Client: A helical phenylalanine lies amid the site on this target, a bacterial CBS domain-containing protein.

The target is: MRNYIVKDLMVPISEYATVPEEATLFEAVLALEKAQEKFQQNRYSHRAVLILDKNKKVIGKLSQMDFLTALEPKDANLERIRRFKWFGFSRKAVALQQEEYLKASPPIPDLYSKVAKKRVTEFMQRPTEGEYVDENATLEMALHQLTAESNLSLLVARKSEIVGILRLADVFAAVYHTMKESESLQGNGEAG

The starting minibinder is: MRSMSFREKREELLRSFIELLRAFREFLRSGSSSATERYARAFKNLSGYSFEELIDFLSFFYQ

Co-folded model of the target and the binder:
């Protein structure tokens, strides 16, 4: 555990869906769907779309929540959908709440079509200076950046090139497994 | 937990993750028993959820 470095825990850029900076939100959704189908065997989910400039450098990130926020009608109860997914992780319960949301929000084809044609650069999260971490940084250094600057993921750099993303989920998984190993040393370990 | 709004619950859970990470960082730096006790407490605050549920939460909200 103490010997982890960031590149051991990061998700490499090659595992992300990418789109160029001129892409629309609709094209970004298609890229996400294609990436999920490609990695379905490994249960790859909840990945962002990375936005690349003309030099193939990462300039932004667009998460599934950014898509939902960008497409939310003013009267839609998106907070209700977020609540049900969080409080009830049952796929059936989440699907039922999403269906009720769609029924309660009348179709607005022009609104969704208009928003879906907007550019990813209008909605993407742009990195700040505190969001970069070197690929060879220690886990301790990465934990400092995640906790001190209110950053919830870090762009992993090799010099000036972004080579991966260190997600809060991946760091938590590493910490979680360390804790379960400690419990196993004190007796029969619990499933974890 | 009862009567908490979704936003309050989400933020409480995020605070538990951040505290866990802070305590684990201190453990990596010092190995102290106080850092170990801190992250054990933060981890116990998460014990009502499975590992998969916690990973889905972080992956959905904090990608």
């Amino acid at each position: 555990m103490r010997n982890y470095i960031v590149k051991d825990l990061m998700v490499p850029i090659s595992e992300y869906a990418t789109v160029p900076e001129e892409a629309t939100l609709f094209e970004a959704v298609l890229a996400l769907e294609k990436a999920q189908e490609k990695f379905q065997q490994n249960r790859y989910s909840h990945r962002a779309v990375l936005i690349l400039d003309k030099n193939k450098k990462v300039i932004g990130k667009l998460s599934q929540m950014d898509f939902l926020t960008a497409l939310e009608p003013k009267d839609a109860n998106l907070e209700r959908i977020r609540r049900f997914k969080w409080f009830g992780f049952s796929r059936k319960a989440v699907a039922l709440q999403q269906e009720e949301y769609l029924k309660a929000s009348p179709p607005i084809p022009d609104l969704y079509s208009k928003v879906a044609k907007k550019r990813v650069t209008e909605f993407m999260q742009r990195p700040t200076e505190g969001e970069y971490v070197d690929e060879n940084a220690t886990l301790e250094m990465a934990l400092h950046q995640l906790t001190a600057e209110s950053n919830l993921s870090l762009l992993v750099a090799r010099k000036s090139e972004i080579v991966g993303i260190l997600r809060l989920a991946d760091v938590f998984a590493a910490v979680y497994h360390t804790m379960k190993e400690s419990e196993s040393l004190q007796g029969n370990g619990e499933a974890g | 937990m009862r009567s908490m709004s979704f936003r309050e619950k989400r933020e409480e859970l995020l605070r538990s993750f951040i505290e866990l990470l802070r305590a684990f960082r201190e453990f990596l730096r010092s190995g102290s028993s106080s850092a170990t006790e801190r992250y054990a407490r933060a981890f116990k605050n998460l014990s009502g959820y499975s590992f998969e549920e916690l990973i889905d939460f972080l992956s959905f909200f904090y990608q």

Consultant: That is target F172, which meets the binder's first and third helices. Every structure and effect here is computed rather than measured, and reflects how a predicted interface is rated.

Client: What do L20K, F43Y and Y62W do to the binder?

Consultant: Together they are predicted to be harmful. K20 keeps target F172 but loses V175, and the binder shifts, although Y43 adds target K180 and E183 and W62 adds M65. Lysine may suit that nonpolar patch poorly, but its effect isn't isolated.

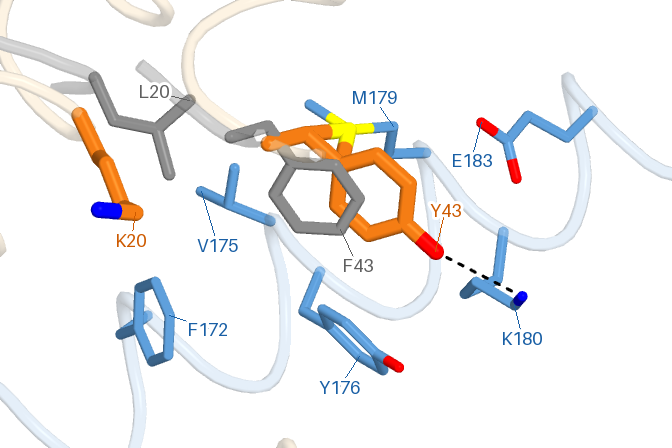
F43Y and L20K near target F172, V175 and Y176, with old side chains gray, new ones orange and target residues blue. Only one of the repeated predictions is pictured each time, with dashes for its possible hydrogen bonds; only those that persist from model to model count as bonds in the text.

Client: And K9Q with L58E?

Consultant: A large predicted loss. Binder K9 lies against target F87, and L58 against L168, A169 and F172; the mutant cannot be placed reliably. Burying a carboxylate among those hydrophobic residues is a plausible cause.

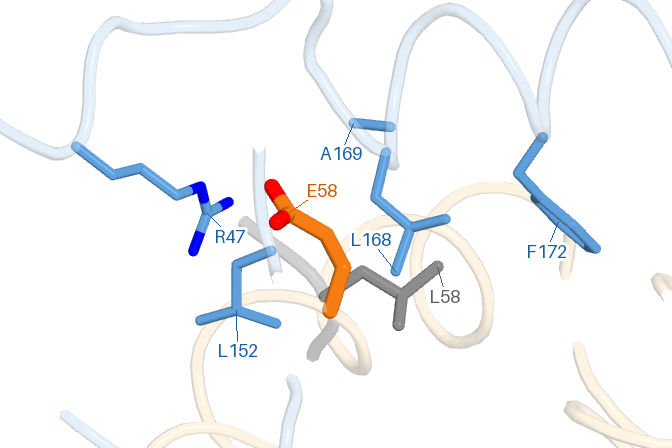
L58E near target L168, A169 and F172.

Client: What about L21Q, R29K and F60Q?

Consultant: They are predicted to be very harmful, leaving the binding mode uncertain. Originally L21 touches target L143 and T147, F60 touches M65 and L68, and R29 pairs with E140. Lysine keeps the charge, so I suspect the polar glutamines more.

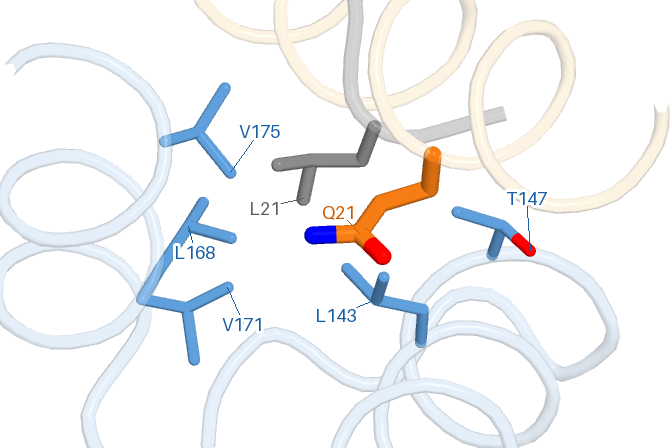
L21Q, laid onto the earlier pose, near target L143 and T147.

Client: F61D alone?

Consultant: That is a predicted loss. The third-helix ring rests on target M65 and W86, whereas aspartate only grazes the area, and binder Q63 loses target R47 and A48. A charge seems unwelcome beside those greasy side chains.

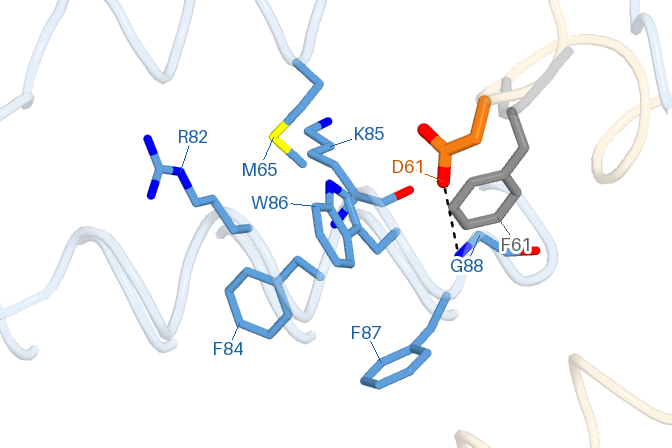
F61D near target M65 and W86.

Client: How do F6R and R22T fare?

Consultant: They are predicted to be harmless, but bring no gain and aren't kept. R6 retains target R83 while losing E79 and W86, and T22 gives up the hydrogen bond to target T147's backbone. These first-helix contacts look dispensable.

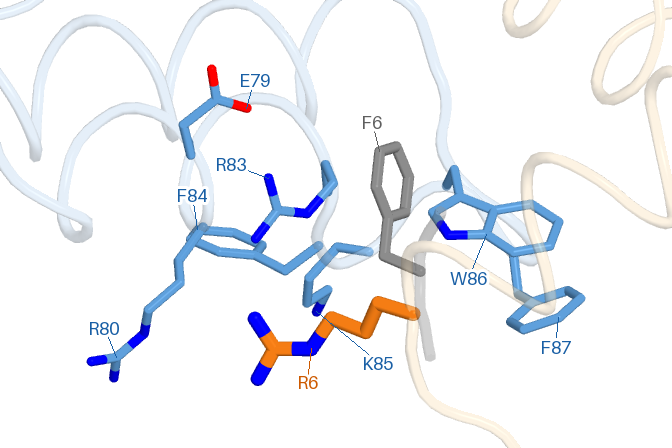
F6R near target E79, R83 and W86.

Client: L46Y with I55V?

Consultant: The predicted loss is large, with no dependable placement. Binder L46 skims target F172, and I55 sits on A169 and F172. Tyrosine might crowd this spot, or valine underfill it.

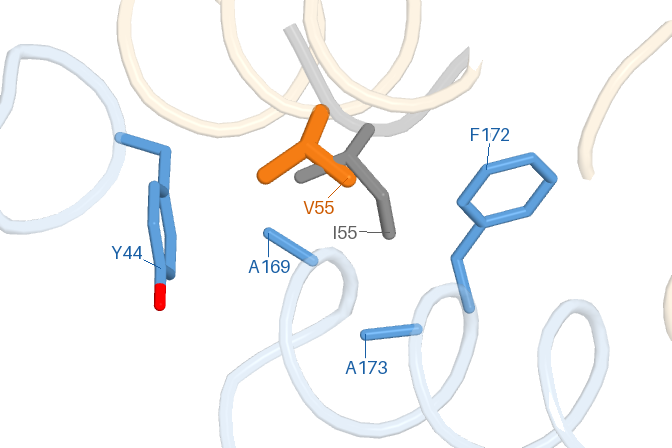
I55V near target A169 and F172.

Client: What happens with Y62M?

Consultant: It is predicted to be harmful. Methionine keeps tyrosine's contact with target L152 and adds R167 and L168, but the binder moves and its Q63 loses a backbone hydrogen bond to target K61. The displacement may outweigh the added packing.

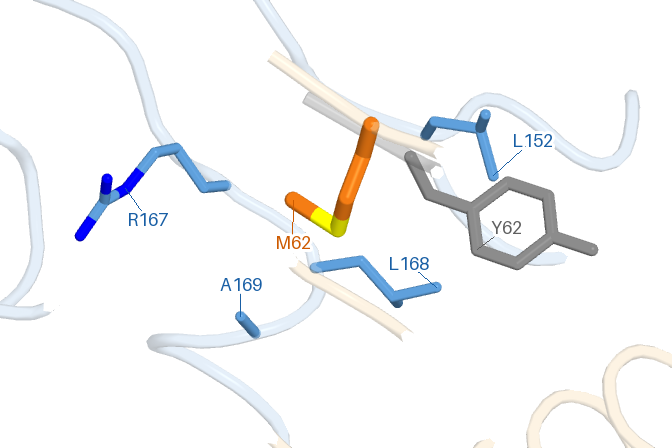
Y62M near target L152, R167 and L168.

Client: And L13K, in the first helix?

Consultant: A predicted loss. Neither side chain contacts the target consistently, and although binder E53 leaves target F89, the contacts offer no clear explanation.

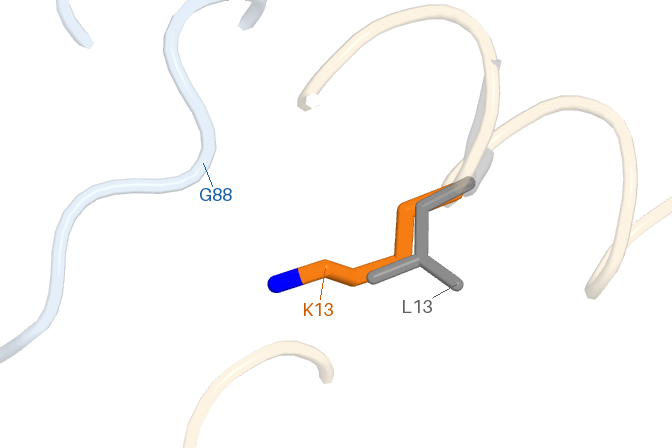
L13K near target G88, with the old binder laid onto the new pose.

Client: F6Y, F51H and Y62W together?

Consultant: This mutant is predicted to be harmful, and its geometry is unresolved. Binder F51 normally meets target F172, A173 and Y176, where histidine may be too polar. The substitutions beside target W86 and L152 could also contribute.

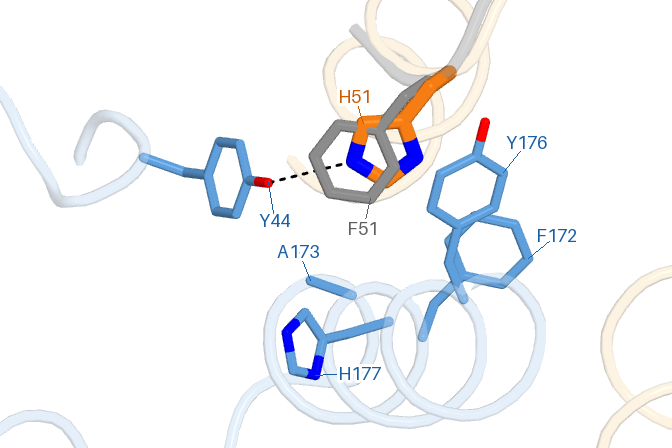
F51H near target F172, A173 and Y176.

Client: What does Y39W do?

Consultant: It is predicted to be helpful, and this mutant replaces the start as the working design. From the second helix, tyrosine reaches only target M179, while tryptophan spans V175, T178 and M179. The broader ring probably covers that helix face better.

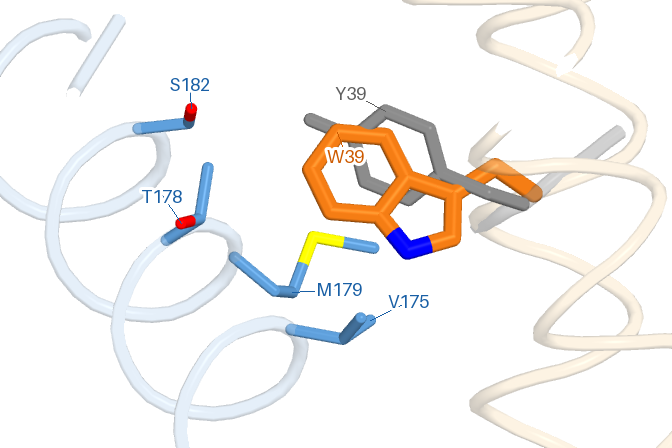
Y39W near target V175, T178 and M179.

Client: And I18L?

Consultant: No real change is predicted, so I18 stays. Isoleucine brushes target T147, and leucine brushes L146 and T147, suggesting a peripheral position.

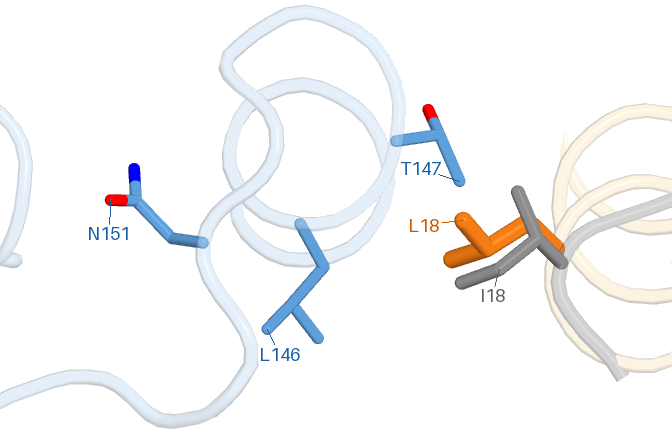
I18L near target L146 and T147.

Client: W39I with F57M?

Consultant: That gives a predicted loss. I39 holds target M179 but loses V175 and T178, and the binder shifts. Neither residue at binder position 57 makes a lasting contact in this comparison, so the missing tryptophan is the likelier cause.

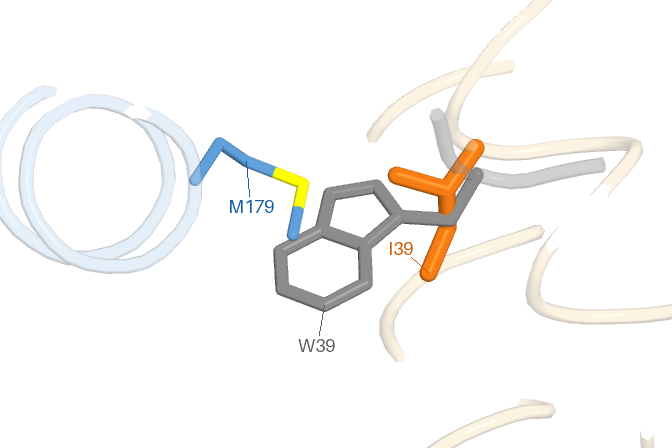
W39I near target M179, with the old binder laid onto the new pose.

Client: How about L20F and S59Q?

Consultant: A predicted gain, and both join the working design. F20 keeps target F172 and V175 and adds Y176, plausibly suiting those aromatic neighbors. Q59 reaches target Y44, where serine only skimmed S45 and A169. Either substitution could be responsible.

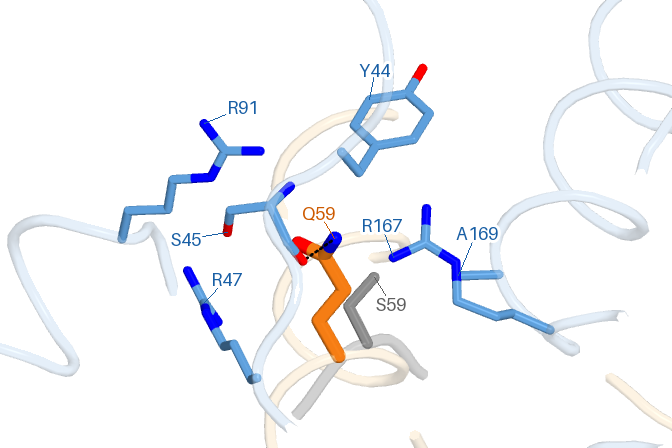
S59Q near target Y44, S45 and A169.

Client: F51Q by itself?

Consultant: It is predicted to be harmful. Phenylalanine lies among target Y44, F172, A173, Y176 and H177, while glutamine retains only Y176. This ring-lined patch apparently favors a large hydrophobic partner.

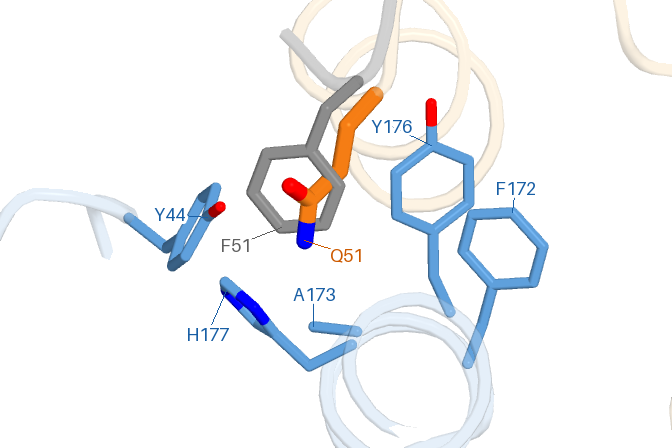
F51Q near target Y44, F172 and Y176.

Client: What of L21I, R22F and F43E?

Consultant: They bring a large predicted loss and no trustworthy arrangement. In the working design, L21 meets target L143, L168 and V175, R22 bonds to T147's backbone, and F43 covers Y176, M179, K180 and E183. Glutamate might sacrifice that cover and repel target E183, but the effects can't be separated.

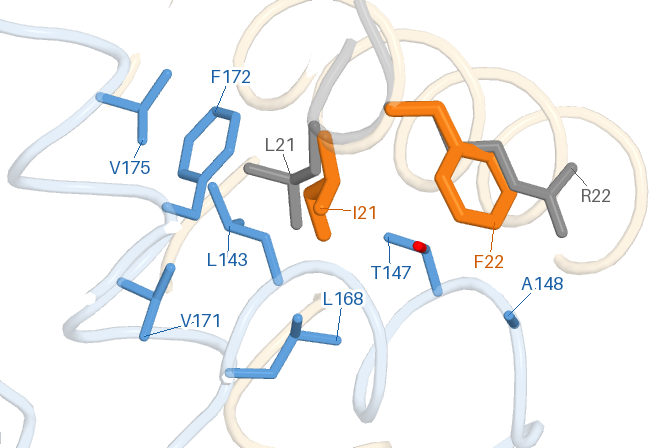
L21I and R22F, laid onto the earlier pose, near target L143, T147 and V175.

Client: K9Q, F17I and Q63E?

Consultant: The combination is predicted to be helpful and is carried forward. Terminal E63 keeps its backbone bond to target K61, adding a salt bridge with R167 and a hydrogen bond to R47's backbone. I17 still touches target F172, while Q9 loosens from F87. Charge pairing is an attractive explanation, though no mutant isolates it.

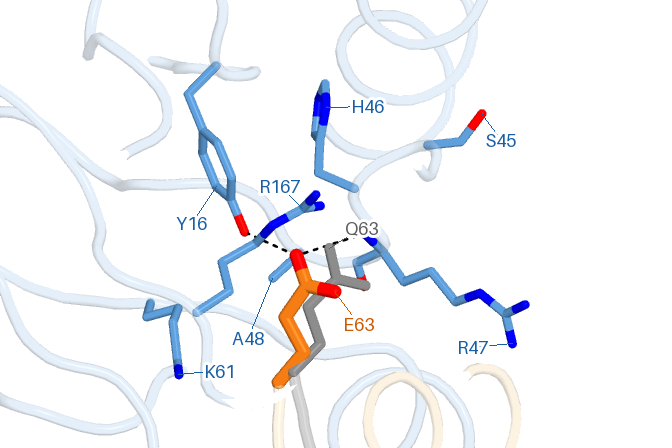
Q63E near target R47, K61 and R167.

Client: And L46V, L58W and F60D?

Consultant: They are predicted to be strongly harmful, with the binder's position left in doubt. Its L46 and L58 both meet target F172, and F60 lies on Q64, M65, L68 and K85. Tryptophan may be too bulky, valine too short, or aspartate too polar.

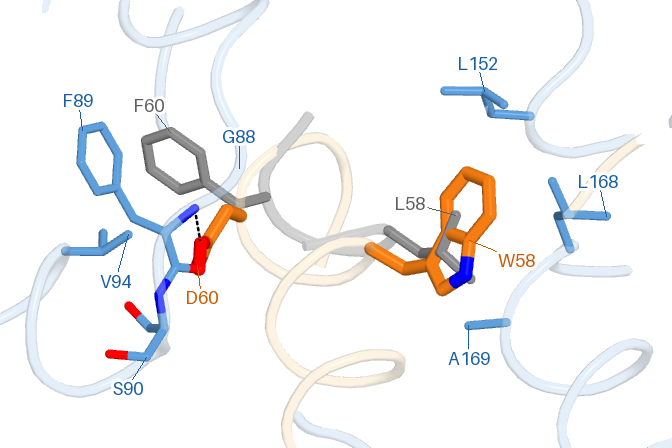
F60D and L58W with target F89, L152, L168 and A169.

Client: R22K with F61N?

Consultant: The pair is predicted to be harmless, without improvement, so the working design stands. K22 touches target T147 without arginine's hydrogen bond, and N61 leaves target M65 and R82 to graze F87. The earlier F61D loss may therefore reflect charge more than the missing ring, though the surrounding sequence differs.

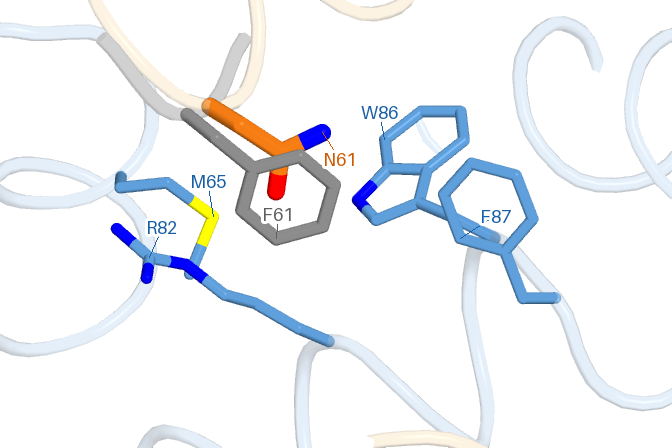
F61N near target M65, R82 and F87.

Client: Which design comes out best overall?

Consultant: The one carrying K9Q, F17I, L20F, Y39W, S59Q and Q63E, a large predicted gain over the start, with a confidently modelled interface.

Its sequence is: MRSMSFREQREELLRSIIEFLRAFREFLRSGSSSATERWARAFKNLSGYSFEELIDFLQFFYE

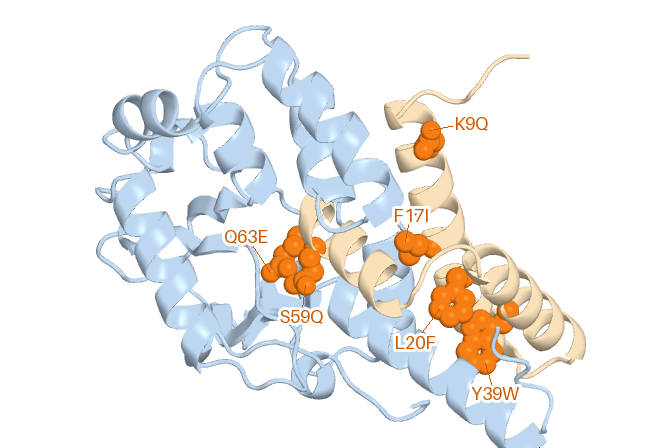
The final complex, with the target pale blue, the binder pale orange and side chains that differ from the start as orange spheres.

Client: So what does this target want from a binder?

Consultant: The predictions favor hydrophobic cover along the target helix around F172. Binder positions 17, 21, 46, 54, 55 and 58 supply aliphatic side chains, and 20, 39, 43 and 51 supply rings, with the clearest evidence for W39 and F51. Binder F60 covers target M65 and L68. At the edges, the models pair binder E63 with target R167, and binder R25 and R29 with target E140.

Binder positions 6, 18 and 22 appear tolerant. The predictions argue against lysine at 13, glutamine at 51, aspartate at 61 and methionine at 62. Less certainly, since those substitutions come in groups, they disfavor polar or charged residues at 20, 21, 43, 58 and 60, and size changes at 46, 55 and 58.